Minibinder variants against a DUF4783 domain-containing protein

The target is a DUF4783 domain-containing protein from Ignavibacteriota, possibly a single domain of it. Its sequence is: MNKIFYIIFFAFSLSFTFAQSSKFSNQTKVTVESNQQESIFKEIELGIKEGNVEIISKYFGQQTYFSFSNGINGYYSSNQAFYVLEDFFKIYKVTSFKFEHIKNDKLNSYATGKYNYDNKGQRSTAQVYISIKKVGPNWIITQFTIN

The site was a face of beta strands bearing tyrosines and polar side chains, together with a hydrophobic helix near the target's N-terminus. The starting design was a helical minibinder of 94 residues: SNEEFIAAVRREIDRYYELLEEIAATGNLRLAHALRFAVKMLEVAIDEDGDDSDEAQHFLDILDEMLAIATAAEELSSAELQRRIAAVRRQYRQ

The two are predicted to dock like this:
């Protein structure tokens, strides 16, 4: 039943719009590996947990794809990304966040987690998907999705 | 049931092939980003099922390739993307 529930939610989300929210089971495996990408995701996790964009912003590249449940959808410069994310955290006040699934490839890494938040006294959950890519000696965020 | 889950996964994979072909044909990078999210969430769902069978690994391997193609969409030509999509179809259709 829960597995079919996942598939139905994925199909609905993709069918309606690419910015629509979806729900997932709250059961996940968490693998934490000691490497550069893992340290970066720990910093991003801290930034999200505290609503502190400065921690996250050092990983913004020239352009980052953002897709939020509030309708934000597109490419943003590092300065634009800062204010877009800051505004999001102010409105959708985080109550808890942790990365639950991390996959590390040589030049690309991905992390997912549940963003639990309060909006006007109502508690809700969104799915976070964040990707980073190695560019020269540095890693940058390429996609930041909260749905 | 497990059979319903497997059938649903196969249906989503078929749909993802179609979306990858659309991405390659149109260059729609917003669609590519949406597909990356969807593919990753399906991988998570399969992993959370806890099934470590050859069939589950088969699906995860396909989805890994799809994620790589969707990620490469902003850097590669339509022709190269279409070649990679066709290669994945051949490798995993059998």
């Amino acid at each position: 039943m829960n597995k079919i529930f996942y598939i139905i939610f994925f199909a609905f989300s993709l069918s309606f719009t690419f910015a629509q929210s979806s729900k997932f089971s709250n059961q996940t495996k968490v693998t934490v590996e000691s490497n550069q990408q893992e340290s970066i995701f720990k910093e991003i996790e801290l930034g999200i947990k505290e609503g502190n964009v400065e921690i996250i912003s050092k990983y913004f590249g020239q352009q980052t794809y953002f897709s939020f449940s509030n309708g934000i959808n597109g490419y943003y410069s590092s300065n634009q990304a800062f204010y877009v994310l800051e505004d999001f955290f102010k409105i959708y006040k985080v109550t808890s966040f942790k990365f639950e699934h991390i996959k590390n490839d040589k030049l690309n890494s991905y992390a997912t987690g549940k963003y639990n938040y309060d909006n006007k006294g109502q508690r809700s959950t969104a799915q976070v998907y964040i990707s980073i890519k190695k560019v020269g000696p540095n890693w940058i965020i390429t996609q930041f999705t909260i749905n | 049931s497990n059979e319903e889950f497997i059938a649903a996964v196969r249906r989503e994979i078929d749909r993802y092939y179609e979306l990858l072909e659309e991405i390659a044909a149109t260059g729609n990078l917003r669609l590519a980003h949406a597909l990356r999210f969807a593919v990753k969430m399906l991988e998570v769902a399969i992993d959370e099922d806890g099934d470590d069978s050859d069939e589950a690994q088969h699906f995860l391997d396909i989805l890994d390739e799809m994620l790589a193609i969707a990620t490469a969409a902003e850097e590669l030509s339509s022709a190269e993307l279409q070649r990679r999509i066709a290669a994945v179809r051949r490798q995993y259709r059998q």

Nothing was measured in a laboratory, so every structure and outcome here is a computed prediction. Each candidate was made from the best design so far and compared with it.

T71D replaced a threonine in binder helix 3 that hydrogen-bonded to target Y110. The modelled interaction got weaker, and the binder could not be placed reliably. A charged carboxylate may be costly to shield from water beside that ring.

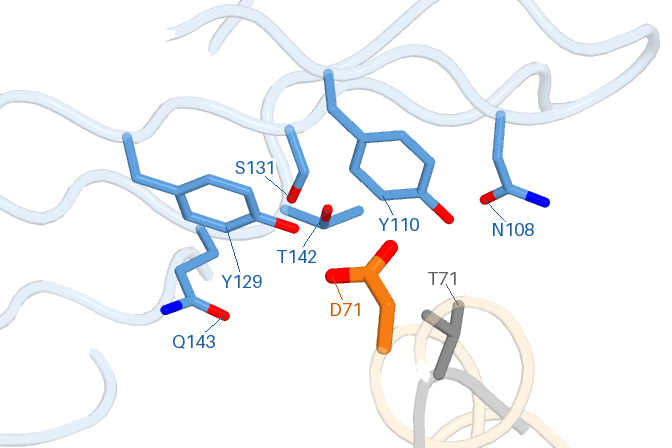
T71D is shown with the old side chain gray, the new one orange, and target residues including Y110 and Y129 blue. Dashes in these pictures mark polar contacts in a single prediction; the description keeps to bonds found in a majority of the models.

F5Q changed a phenylalanine in binder helix 1 that rested against target K3 and I7. It was predicted to weaken binding. No dependable pose emerged, but a polar amide probably covers the target's hydrophobic helix less well than a ring.

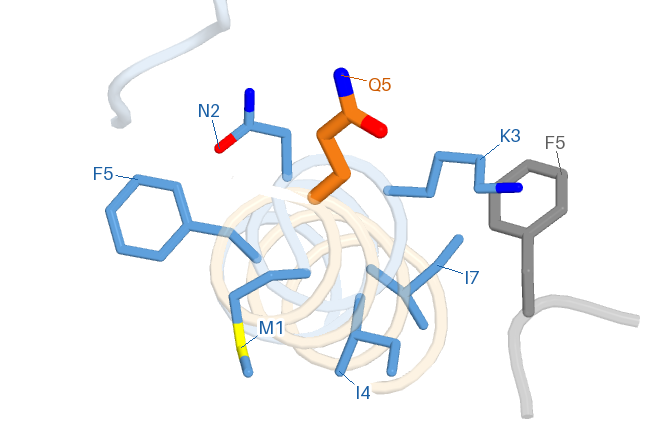
F5Q is shown on the earlier pose near target K3 and I7.

L67E altered a helix 3 leucine lying against target Y110. Predicted binding weakened and the binder's position became uncertain, plausibly because a charge had replaced a nonpolar partner for the tyrosine.

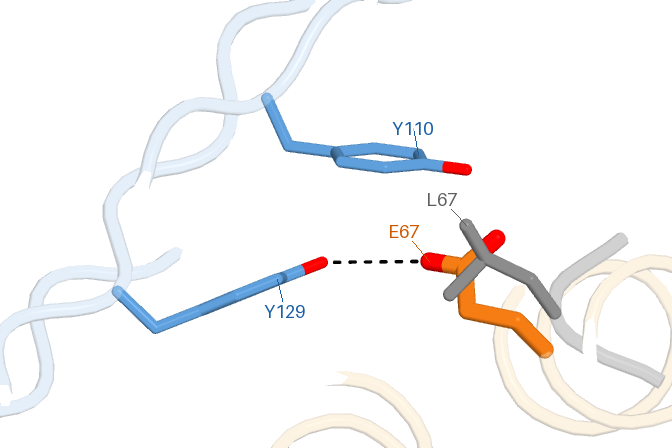
L67E appears with target Y110 and Y129.

R30L exchanged an arginine in binder helix 2 that hydrogen-bonded to target N73. The modelled interaction became weaker, with no settled arrangement. Leucine's side chain cannot form that bond, which may account for the loss.

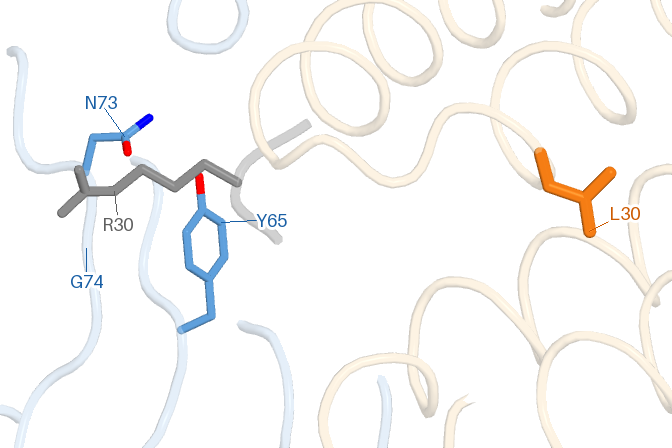
R30L is overlaid on the earlier pose beside target Y65, N73 and G74.

R30P/K40F changed the same arginine along with a helix 2 lysine that touched target T112 and Y129. Predicted binding was about the same, and the starting design was retained. The binder took a different pose, in which P30 had no lasting contact and F40 lay against target Y110, A111, T112 and Y129. The aromatic packing may have offset the lost hydrogen bond, though neither mutation was tried alone.

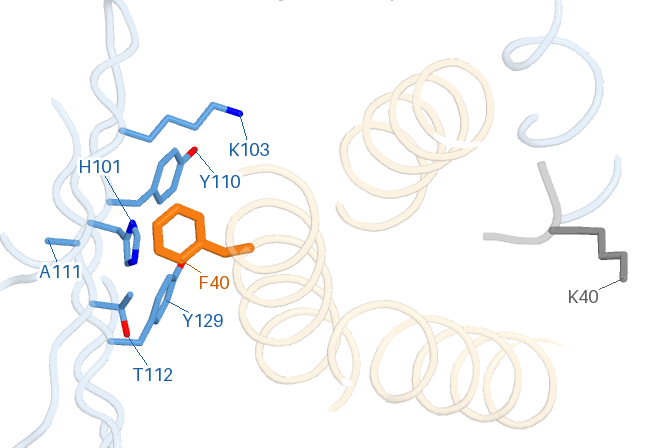
K40F is shown near target Y110, A111, T112 and Y129, with the old binder laid onto the new pose.

F37S replaced a helix 2 ring nestled among target Q127, Y129, T145 and N147. The mutation was predicted to weaken binding and left the pose unresolved. Serine is probably too small to cover this patch.

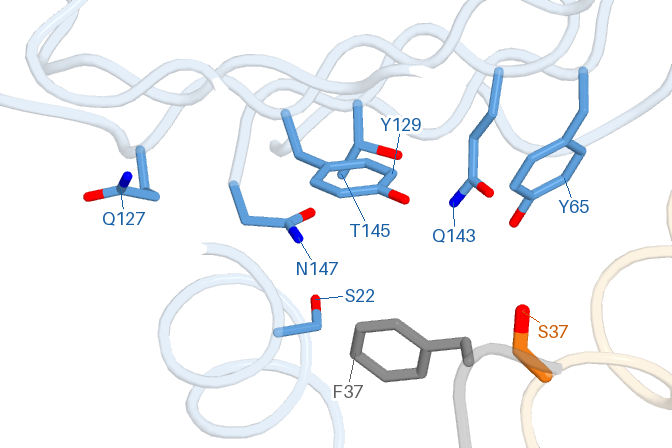
F37S appears among target Q127, Y129, T145 and N147.

K40R changed only the lysine that touched target T112 and Y129. The modelled interaction got much stronger, and this became the best design so far. In a shifted pose, R40 lay against target K103, Y110 and Y129, while binder E48 gained a hydrogen bond and packing with target H101, and binder L67 reached target K103. Arginine's flat guanidinium group suits tyrosine rings, and that fit, with the added contacts, probably outweighed the nearby like charge of K103.

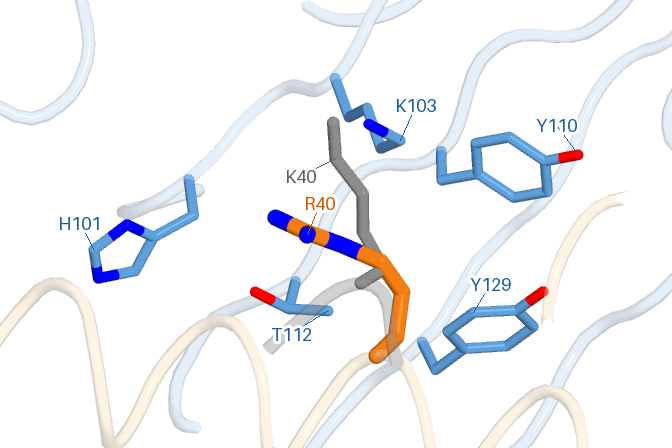
K40R is shown with target K103, Y110, T112 and Y129.

A8V/E12D, made on the K40R design, altered two helix 1 residues: A8 now had no persistent target contact, and E12 only grazed target I7. Predicted binding fell sharply. The pose moved and neither new residue engaged the target steadily, so the contacts do not explain the loss.

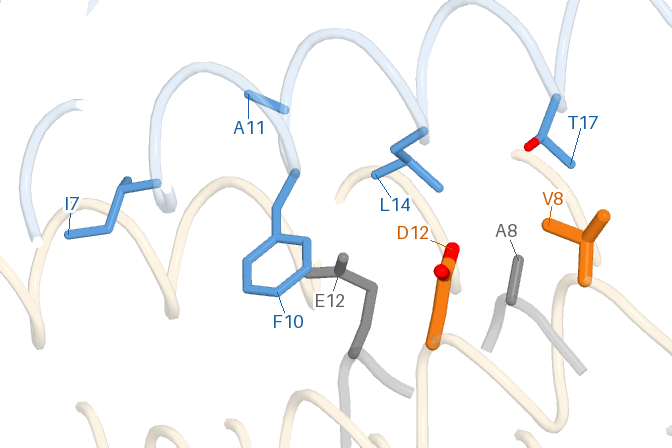
A8V/E12D appears near target I7, F10 and A11.

E12F/V44G changed that glutamate and a helix 2 valine that leaned on target H101. The modelled interaction was much weaker, without a trustworthy pose. Glycine removes a packing side chain and tends to destabilize helices, but the bulky F12 could also have contributed.

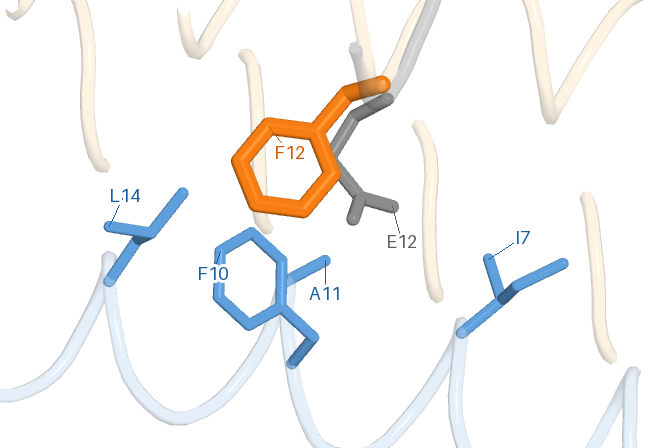
E12F is shown on the earlier pose with target I7, F10, A11 and L14.

E12K/R15L reversed the charge of the glutamate beside target I7 and replaced a helix 1 arginine that had no steady partner on the target. The pair was predicted to weaken binding greatly, and placement became unreliable. The sparse original contacts offer little explanation, although all three candidates that changed binder E12 fared badly.

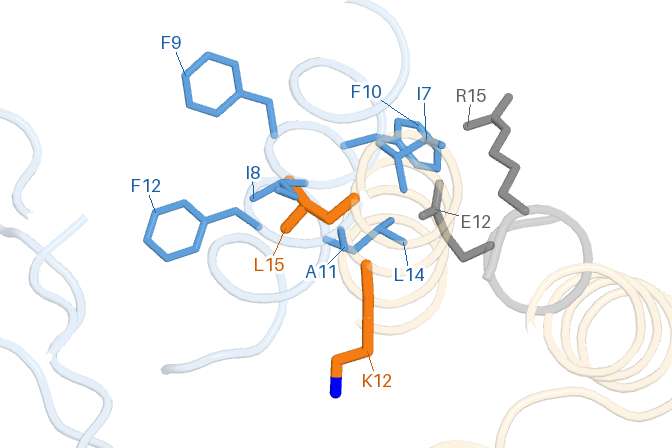
E12K/R15L is overlaid on the earlier pose near target I7, A11 and F12.

F37Y/E74M added a hydroxyl to the ring contacting target Q127, Y129, T145 and N147, and replaced a helix 3 glutamate that brushed target Y75. The modelled interaction weakened greatly. With no credible pose and two mutations together, the loss could not be assigned to either.

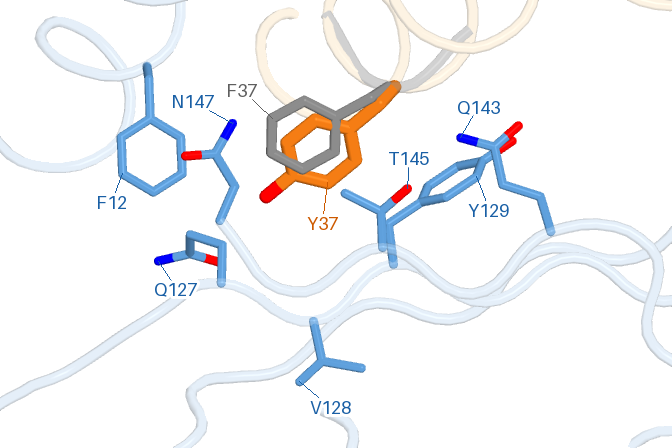
F37Y is shown on the earlier pose among target Q127, Y129, T145 and N147.

R30F replaced the arginine that now hydrogen-bonded to both the backbone and side chain of target N73. Binding was predicted to be far weaker, and no clear pose formed. Like leucine, phenylalanine has no side-chain donor, suggesting that those bonds mattered in this binding arrangement.

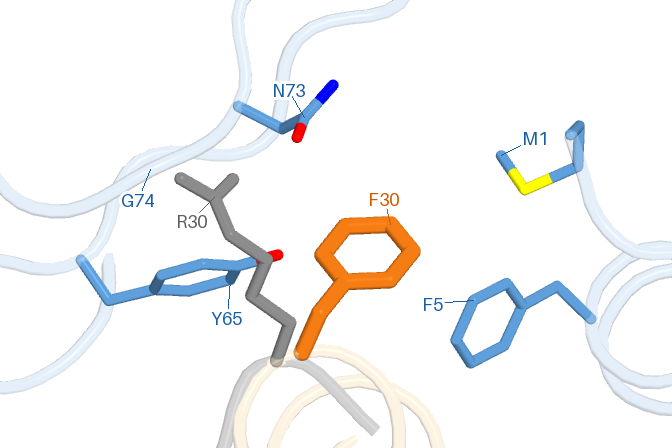
R30F appears with target Y65, N73 and G74.

A68R lengthened a helix 3 residue that had no regular contact with the target. It was predicted to strengthen binding and was carried forward with K40R. R68 formed a salt bridge with target D105, so the gain probably came from reaching a charge that alanine left unused.

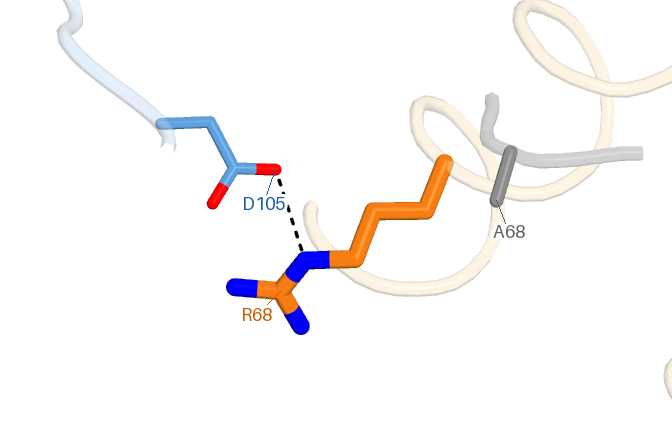
A68R is shown with target D105.

F37L/L67A, made on the K40R/A68R design, shrank two side chains: F37 touched target Y129, T145 and N147, and L67 touched target K103 and Y110. The modelled interaction got much weaker and the pose was indeterminate. Lost nonpolar coverage of the tyrosines is a likely cause, though each mutation's share is unknown.

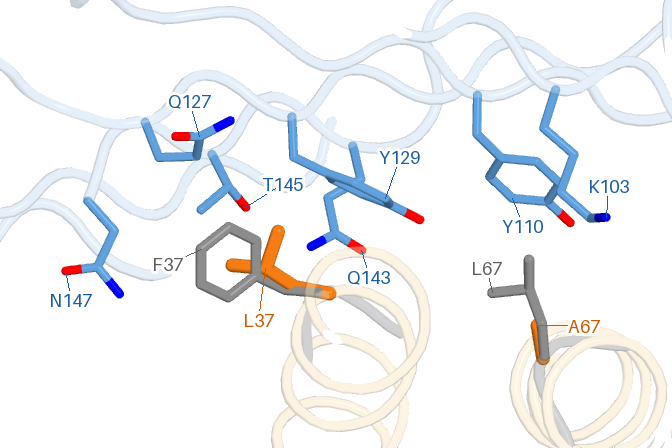
F37L/L67A is overlaid on the earlier pose with target K103, Y110, Y129 and T145.

F37D put aspartate in place of the ring lying against target Y129, T145 and N147. Predicted binding dropped steeply, leaving no reliable placement. As with serine, a short polar group probably could not fill the ring's space, and burying a charge would add a further cost.

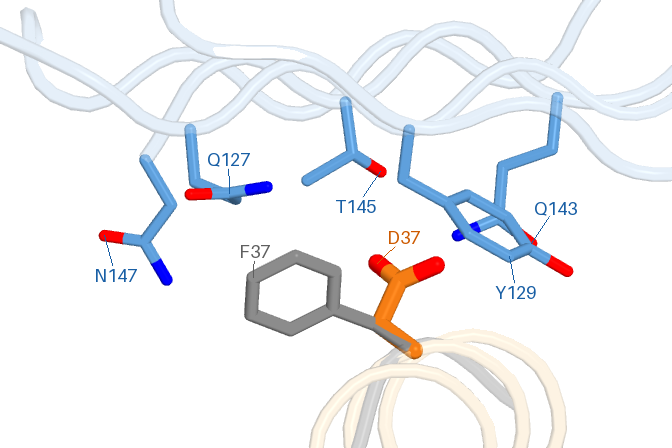
F37D is shown on the earlier pose near target Y129, T145 and N147.

R36S/F37Y changed a helix 2 arginine that hydrogen-bonded to target S131, together with the neighboring ring on target Y129, T145 and N147. The modelled interaction got stronger, and both mutations were kept. The pose shifted: S36 only skimmed target Y129 and Q143, Y37 kept the ring's contacts and added target Q127, and binder T71 gained packing against target Y110. The smaller serine may have let the tyrosine settle in. Neither mutation can be credited alone, however, and the loss with F37Y/E74M shows that tyrosine did not guarantee a gain.

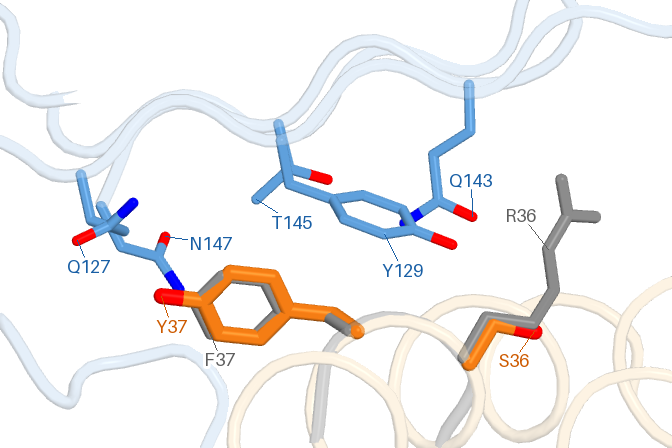
R36S/F37Y is shown with target Q127, Y129, Q143, T145 and N147, with the old binder laid onto the new pose.

The best design overall carried R36S/F37Y/K40R/A68R and was predicted to bind far more strongly than the start, with a confidently modelled interface. Its sequence is: SNEEFIAAVRREIDRYYELLEEIAATGNLRLAHALSYAVRMLEVAIDEDGDDSDEAQHFLDILDEMLRIATAAEELSSAELQRRIAAVRRQYRQ

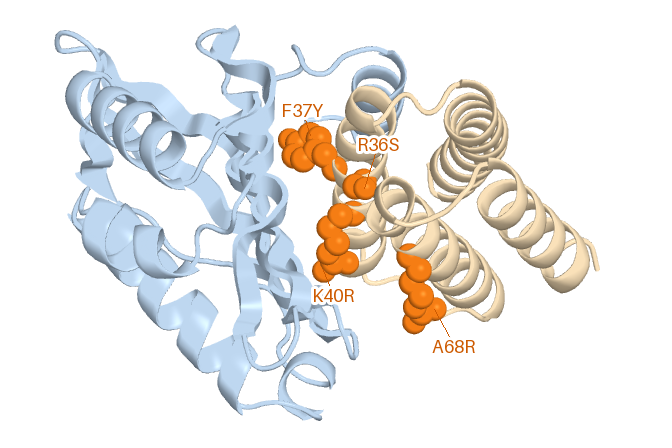
The whole final complex is shown with the target pale blue, the binder pale orange and the R36S/F37Y/K40R/A68R side chains as orange spheres.

The predictions favor a binder whose helices 2 and 3 cover the target's strand tyrosines, with polar contacts around them. Binder position 37 wants an aromatic ring against target Y129, T145 and N147, and the best combination was tyrosine there with serine at 36. Arginine at 40, beside target K103 and Y129, gave the largest predicted gain, and arginine at 68 added a salt bridge to target D105. The models also favor keeping binder L67 and T71 against target Y110, binder R30 bonded to target N73, and binder F5 on target I7.

Other contacts in the final model were never varied: binder H33 with target Y65, Y75 and Q143, binder M41 with target F10, T112 and Q127, and salt bridges from binder D64 and E75 to target K103 and K133, respectively. On the binder, the predictions argue against small polar residues at 37, acids at 67 or 71, glutamine at 5, and leucine or phenylalanine at 30. Mutations at A8, E12, R15, V44 and E74 were tried only in pairs, so their individual roles remain uncertain, but the large predicted losses caution against treating even lightly contacting positions as free to change.